Side-chain changes in a minibinder against a HicB-like antitoxin

The target was a HicB-like antitoxin domain-containing protein, or possibly one domain of it: MKFKVILEPQPEGGYVAYVPALPGCMSQGETKEEALKNIKEAIELYLEVLEERRMGKTLKKFVKHSDKTQIVEVSL

The starting binder was a 91-residue minibinder: SKLEEVYEKILKLFKKLKDKLAKGKISKEEVLEIFEEIREVMLEDPAFYELAEGLEFLMIYIKKKDKVEPKQVLGMAKIFLKQVERKYEAQ

Co-folded model of the target and the binder:
Amino acid sequence: MKFKVILEPQPEGGYVAYVPALPGCMSQGETKEEALKNIKEAIELYLEVLEERRMGKTLKKFVKHSDKTQIVEVSL
Amino acid sequence: SKLEEVYEKILKLFKKLKDKLAKGKISKEEVLEIFEEIREVMLEDPAFYELAEGLEFLMIYIKKKDKVEPKQVLGMAKIFLKQVERKYEAQ
Repeated sequence: MKFKVILEPQPEGGYVAYVPALPGCMSQGETKEEALKNIKEAIELYLEVLEERRMGKTLKKFVKHSDKTQIVEVSL
Repeated sequence: SKLEEVYEKILKLFKKLKDKLAKGKISKEEVLEIFEEIREVMLEDPAFYELAEGLEFLMIYIKKKDKVEPKQVLGMAKIFLKQVERKYEAQ
């Protein structure tokens, strides 16, 4: 999966990197290389949290059904 | 309007945060507290719901860092505020 990243040099020095497709996905570095390394970490975290929230919303929907419903994981 | 009132509150809180970050004597915990205040205000109007979610992701990212330098957070806060301003102007 590829993401477009914007690098913005800061007036005080360093760079802020952010991903327009992922609101709030940002990082900072003293160099371009550092900012890019940090944005990769931020993207990975963003996607993990996003997946967890989508799973959480789904589970909350089923938990409101207070019967003997079972939730199981299946690996592919 | 409600939207304008919410926007002005957001701007005020970002100014508070930026001033504290510029002075360089602000803890990670205090940064996260001010971000949470901003997020709560954003949730008062649907225009800012997507940005409120984005701010939560930024807070999680910052929370996972062992050390957070005020300069680094200041740069990110400035860029995030520009996104808030654009959202408001786009109404």

The site spanned a target helix bearing A42, L45, Y46, V49, L50 and R53, and strands bearing V16, Y18, M26 and Q28, with the acidic E8, E12 and E30 nearby. Binder helix 3 lay mainly against the target helix, and helix 4 against the strands. All structures and binding effects described here, however reasonable they look, were computed and not measured. Each mutant was made from the best design so far, called the template, and every change was in the binder.

The first mutant, F to Y at position 57, left predicted binding essentially unchanged. In helix 3, the phenylalanine had rested against target Y46, V49, L50 and R53. Tyrosine kept only Y46 and V49, which was apparently enough.

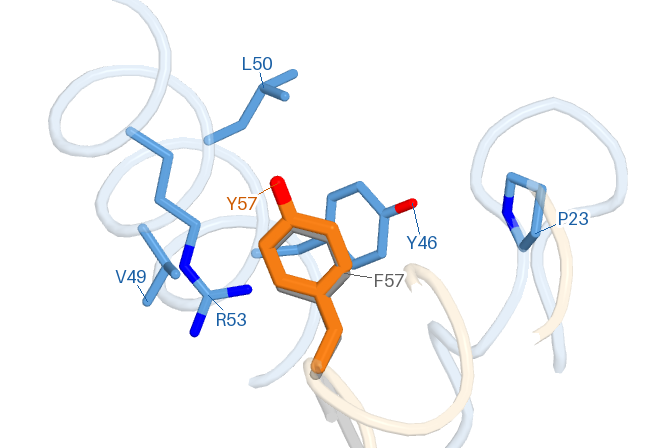
F to Y at position 57, with the old side chain gray, the new one orange, and target P23, Y46, V49, L50 and R53 blue. These views use one predicted model apiece and draw its polar contacts as dashes; some don't hold up in repeat predictions, and the text doesn't count them.

K to F at position 71, in helix 4, was predicted to be tolerated. The lysine had touched target E12 and formed a salt bridge with E30. The uncharged ring retained only the E12 contact, suggesting that this template could spare the bridge.

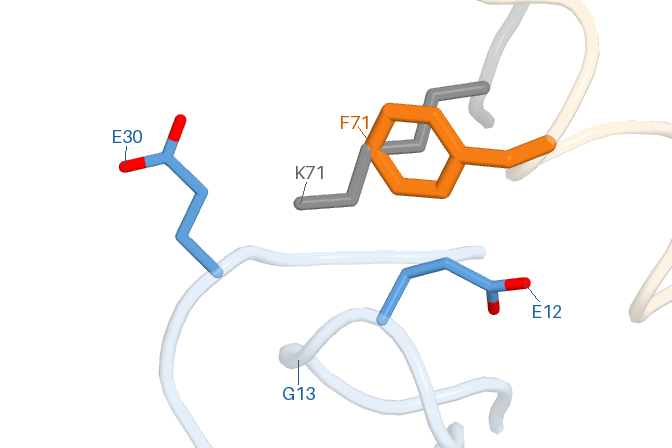
K to F at position 71, beside target E12, G13 and E30.

Combining F to Y at position 57 with I to K at position 60 reduced predicted binding. The complex could not be modelled reliably, so the new contacts were unknown. Binder I60 had covered target L45 and V49, and since the tyrosine alone had been tolerated, a charge on that hydrophobic patch was the likelier cause.

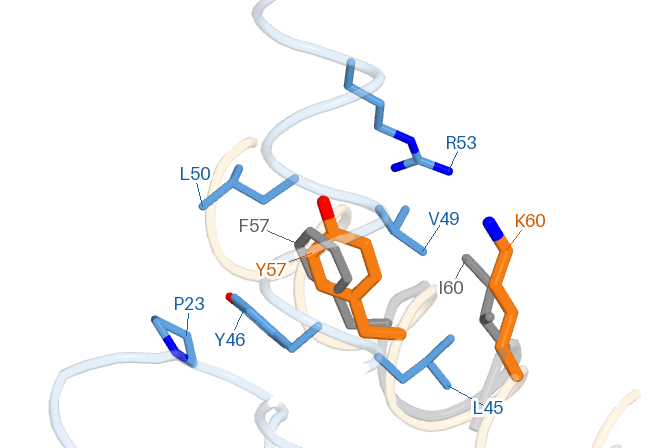
F to Y at position 57 and I to K at position 60, near target L45, Y46 and V49.

With F to M at position 57 and Y to M at position 61, predicted affinity held steady. Binder M57 reached the same target residues as the phenylalanine. Position 61 kept target A42, gave up S27 and picked up C25, L45 and Y46, while some contacts shifted elsewhere. Flexible hydrophobic chains seemed able to stand in for both rings.

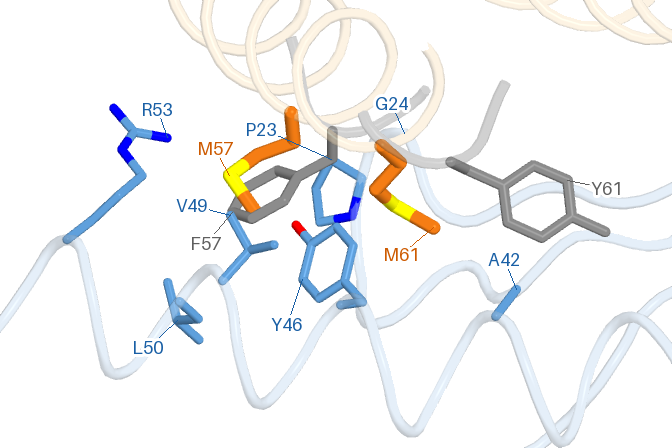
F to M at position 57 and Y to M at position 61, near target A42, Y46, V49 and L50.

F to I at position 57 together with F to R at position 80 brought a predicted loss, and no dependable binding geometry emerged. Binder F80 had lain over target G24 and M26. Arginine may have suited that nonpolar surface poorly, or the shorter, branched isoleucine may have fitted the target helix badly; neither was tried alone.

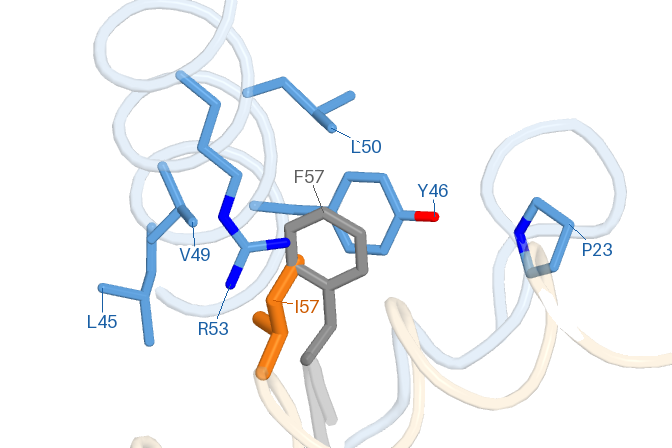
F to I at position 57, facing target L45, Y46, V49, L50 and R53.

K to R at position 71 plus G to S at position 75 made no real difference to predicted binding. Arginine stayed against target E12 but lost the bridge to E30. Where glycine had only grazed target Q10 and V16, serine met Q10 and hydrogen-bonded to E12. These effects may have cancelled, or each may have been small.

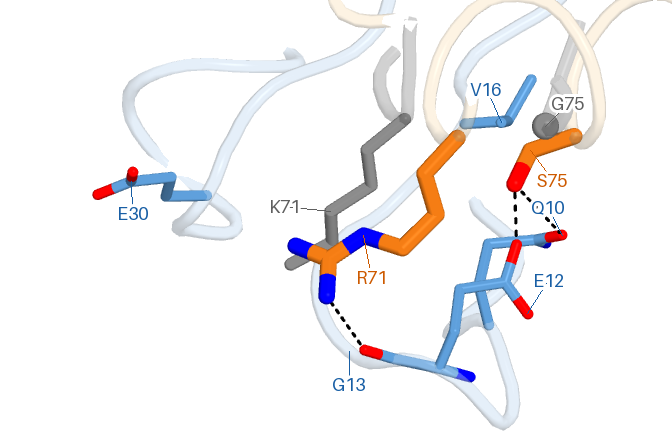
K to R at position 71 and G to S at position 75, among target Q10, E12, V16 and E30.

Predicted binding was unchanged by E to A at position 53. The glutamate's salt bridge to target R53 disappeared, and alanine made no lasting contact. Binder E56 also paired with that arginine in the template, perhaps making E53 redundant.

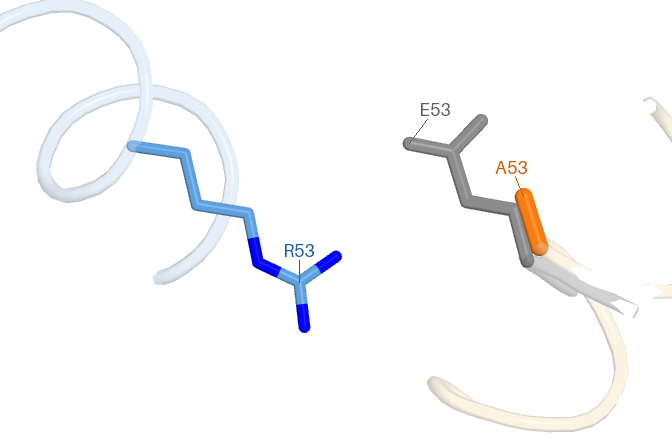
E to A at position 53, opposite target R53.

Q to E at position 72 with F to Y at position 80 produced a large predicted gain, and this mutant replaced the starting design as the template. Position 72 still leaned on target Q28 but lost its hydrogen bond, while position 80 kept target M26 and lost G24. Those local contacts did not explain the gain. However, binder K71 now hydrogen-bonded to the backbone of target E12 and G13, so the pair may have helped seat that lysine. Neither change could be credited separately.

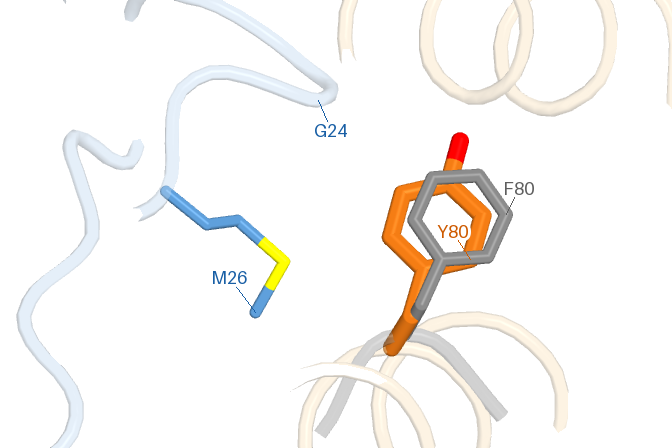
F to Y at position 80, beside target G24 and M26.

Predicted affinity fell sharply with E to V at position 53 and F to L at position 57, and the binder's placement became uncertain. Removing the bridge to target R53 had been tolerated earlier, which cast suspicion on leucine covering the target helix less well than the ring. Valine's low helix propensity could also have contributed.

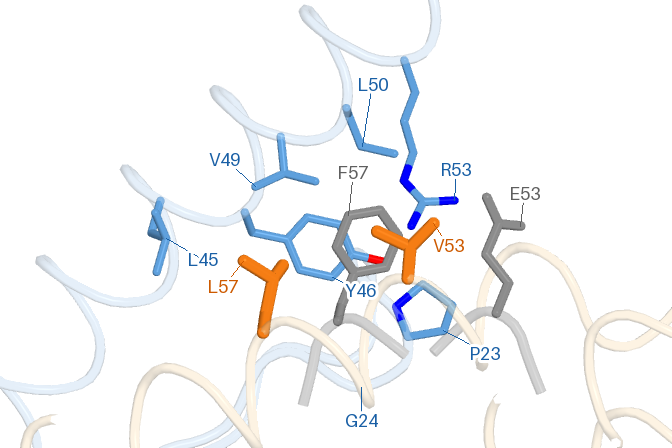
E to V at position 53 and F to L at position 57, near target Y46, V49, L50 and R53.

K to E at position 87 was predicted to be neutral. Neither side chain engaged the target consistently from this spot late in helix 4, which probably explained why reversing the charge mattered so little.

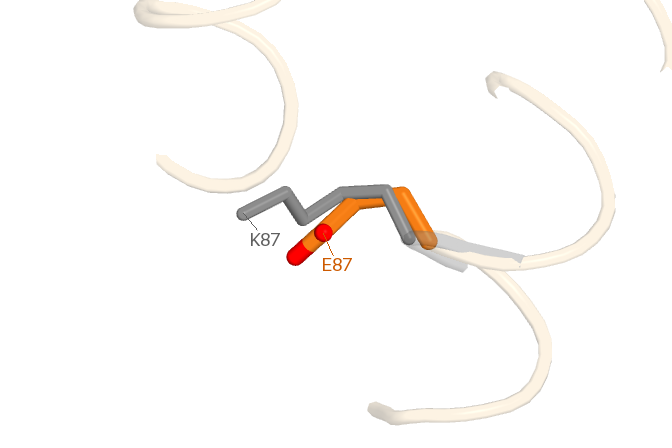
K to E at position 87, with no target residue near enough to draw.

After K to R at position 82, predicted affinity stayed level. The lysine had lacked a stable partner, whereas arginine formed a salt bridge with target E8 and a hydrogen bond to Y18. Such polar bonds may only have repaid the cost of shedding water, and the change was not kept.

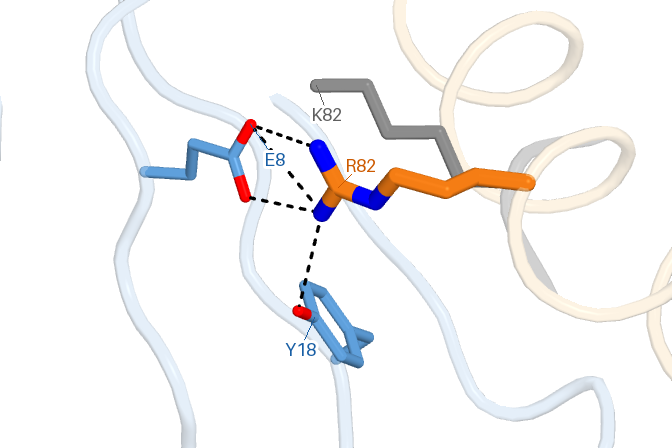
K to R at position 82, beside target E8 and Y18.

L to A at position 58 was predicted to destabilize the complex severely. The leucine had reached from helix 3 to target M26, and without it no trustworthy arrangement of the complex was found. Because binder M76, I79 and Y80 also surrounded that methionine, alanine probably left a hole in a central hydrophobic cluster.

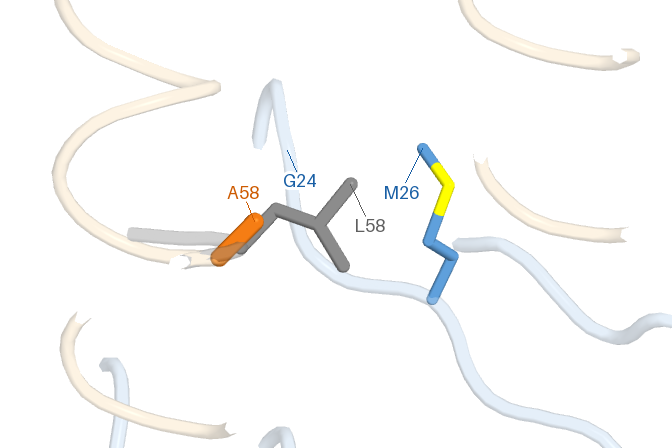
L to A at position 58, next to target G24 and M26.

A mutant carrying F to M at position 57 and E to R at position 72 showed reduced predicted binding. Methionine held target Y46, V49 and L50 but not R53. Arginine kept the contact with target Q28 and added hydrogen bonds to it and the G13 backbone, plus a salt bridge to E30. Meanwhile binder K71 lost its backbone bonds, and binder E69 came near the like-charged target E30. Arginine may have competed with the lysine, although its effect was not isolated.

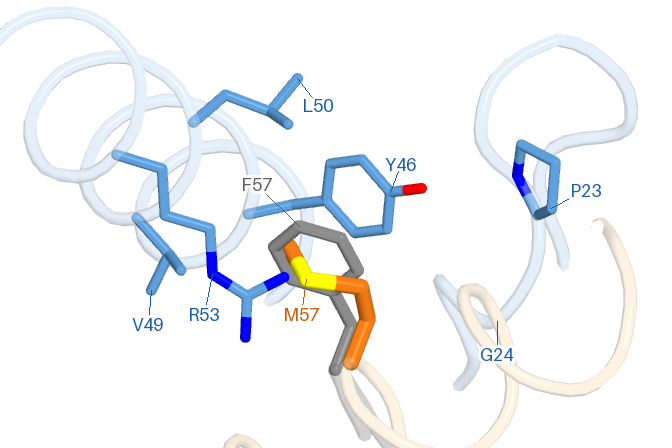
F to M at position 57, against target Y46, V49, L50 and R53.

K to L at position 71 was predicted to be highly damaging. The backbone bonds to target E12 and G13 and the bridge to E30 vanished, and leucine merely brushed E12. Binder E72 now sat close to target E30, with no lysine to offset their repulsion. Phenylalanine had been tolerated here when position 72 was neutral and the backbone bonds were absent, so the lysine's importance appeared to depend on its surroundings.

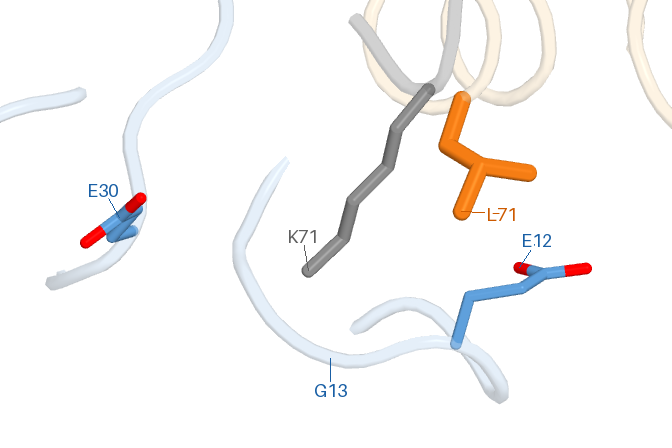
K to L at position 71, beside target E12, G13 and E30.

Predicted affinity rose with K to R at position 78, and this mutant became the template. Arginine preserved the lysine's salt bridge to target E12, while adding a hydrogen bond to Q10 and contact with P11. Its broad guanidinium group plausibly suited this loop by engaging neighbouring residues at once. Binder K82 also gained a bridge to target E8, and binder K71 settled against target G13 and E30, though it lost its hydrogen bond to G13.

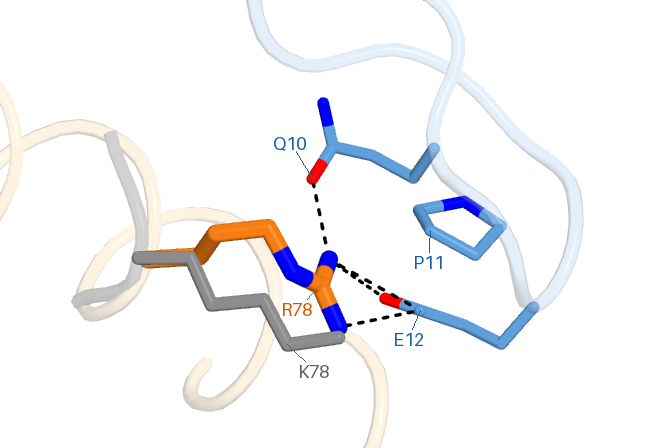
K to R at position 78, alongside target Q10, P11 and E12.

E to Q at position 50 with I to L at position 79 gave a predicted loss. Position 50 nearly let go of target P23, and position 79 kept target V16, Y18 and M26 but lost E8. Binder K71 also fitted less closely against target E30. The interface seemed to loosen at its edges, but either change could have been responsible.

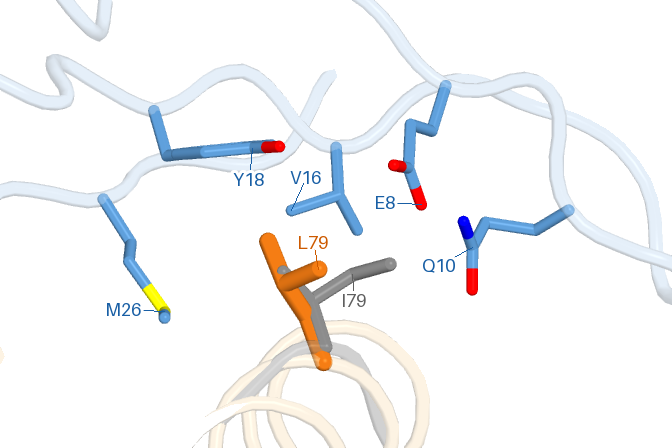
I to L at position 79, over target E8, V16, Y18 and M26.

The best design carried Q to E at position 72, K to R at position 78 and F to Y at position 80, and its predicted binding was greatly improved over the start: SKLEEVYEKILKLFKKLKDKLAKGKISKEEVLEIFEEIREVMLEDPAFYELAEGLEFLMIYIKKKDKVEPKEVLGMARIYLKQVERKYEAQ

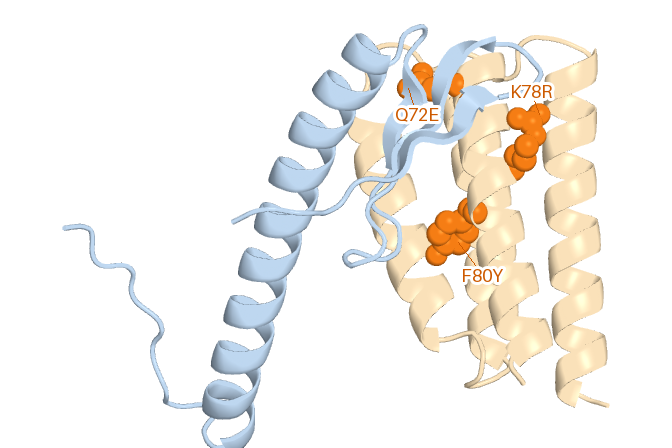
The final complex, with the target pale blue, the binder pale orange and the changed side chains as orange spheres.

Overall, the predictions favored a hydrophobic centre with well-placed charges at its rim. Binder L58, M76, I79 and Y80 gathered around target M26, while F57, I60 and Y61 covered the target helix. Position 57 accepted tyrosine, or methionine alongside M61, whereas mutants containing isoleucine or leucine there fared worse, always with another change present. At the rim, the predictions favored K71 in the company of E72 and Y80, and arginine at 78 against target Q10, P11 and E12. They argued against shrinking L58, against removing the positive charge at 71 once E72 was present and, less certainly, against positive charges at 60, 72 or 80. Extra salt bridges alone did not guarantee a predicted gain.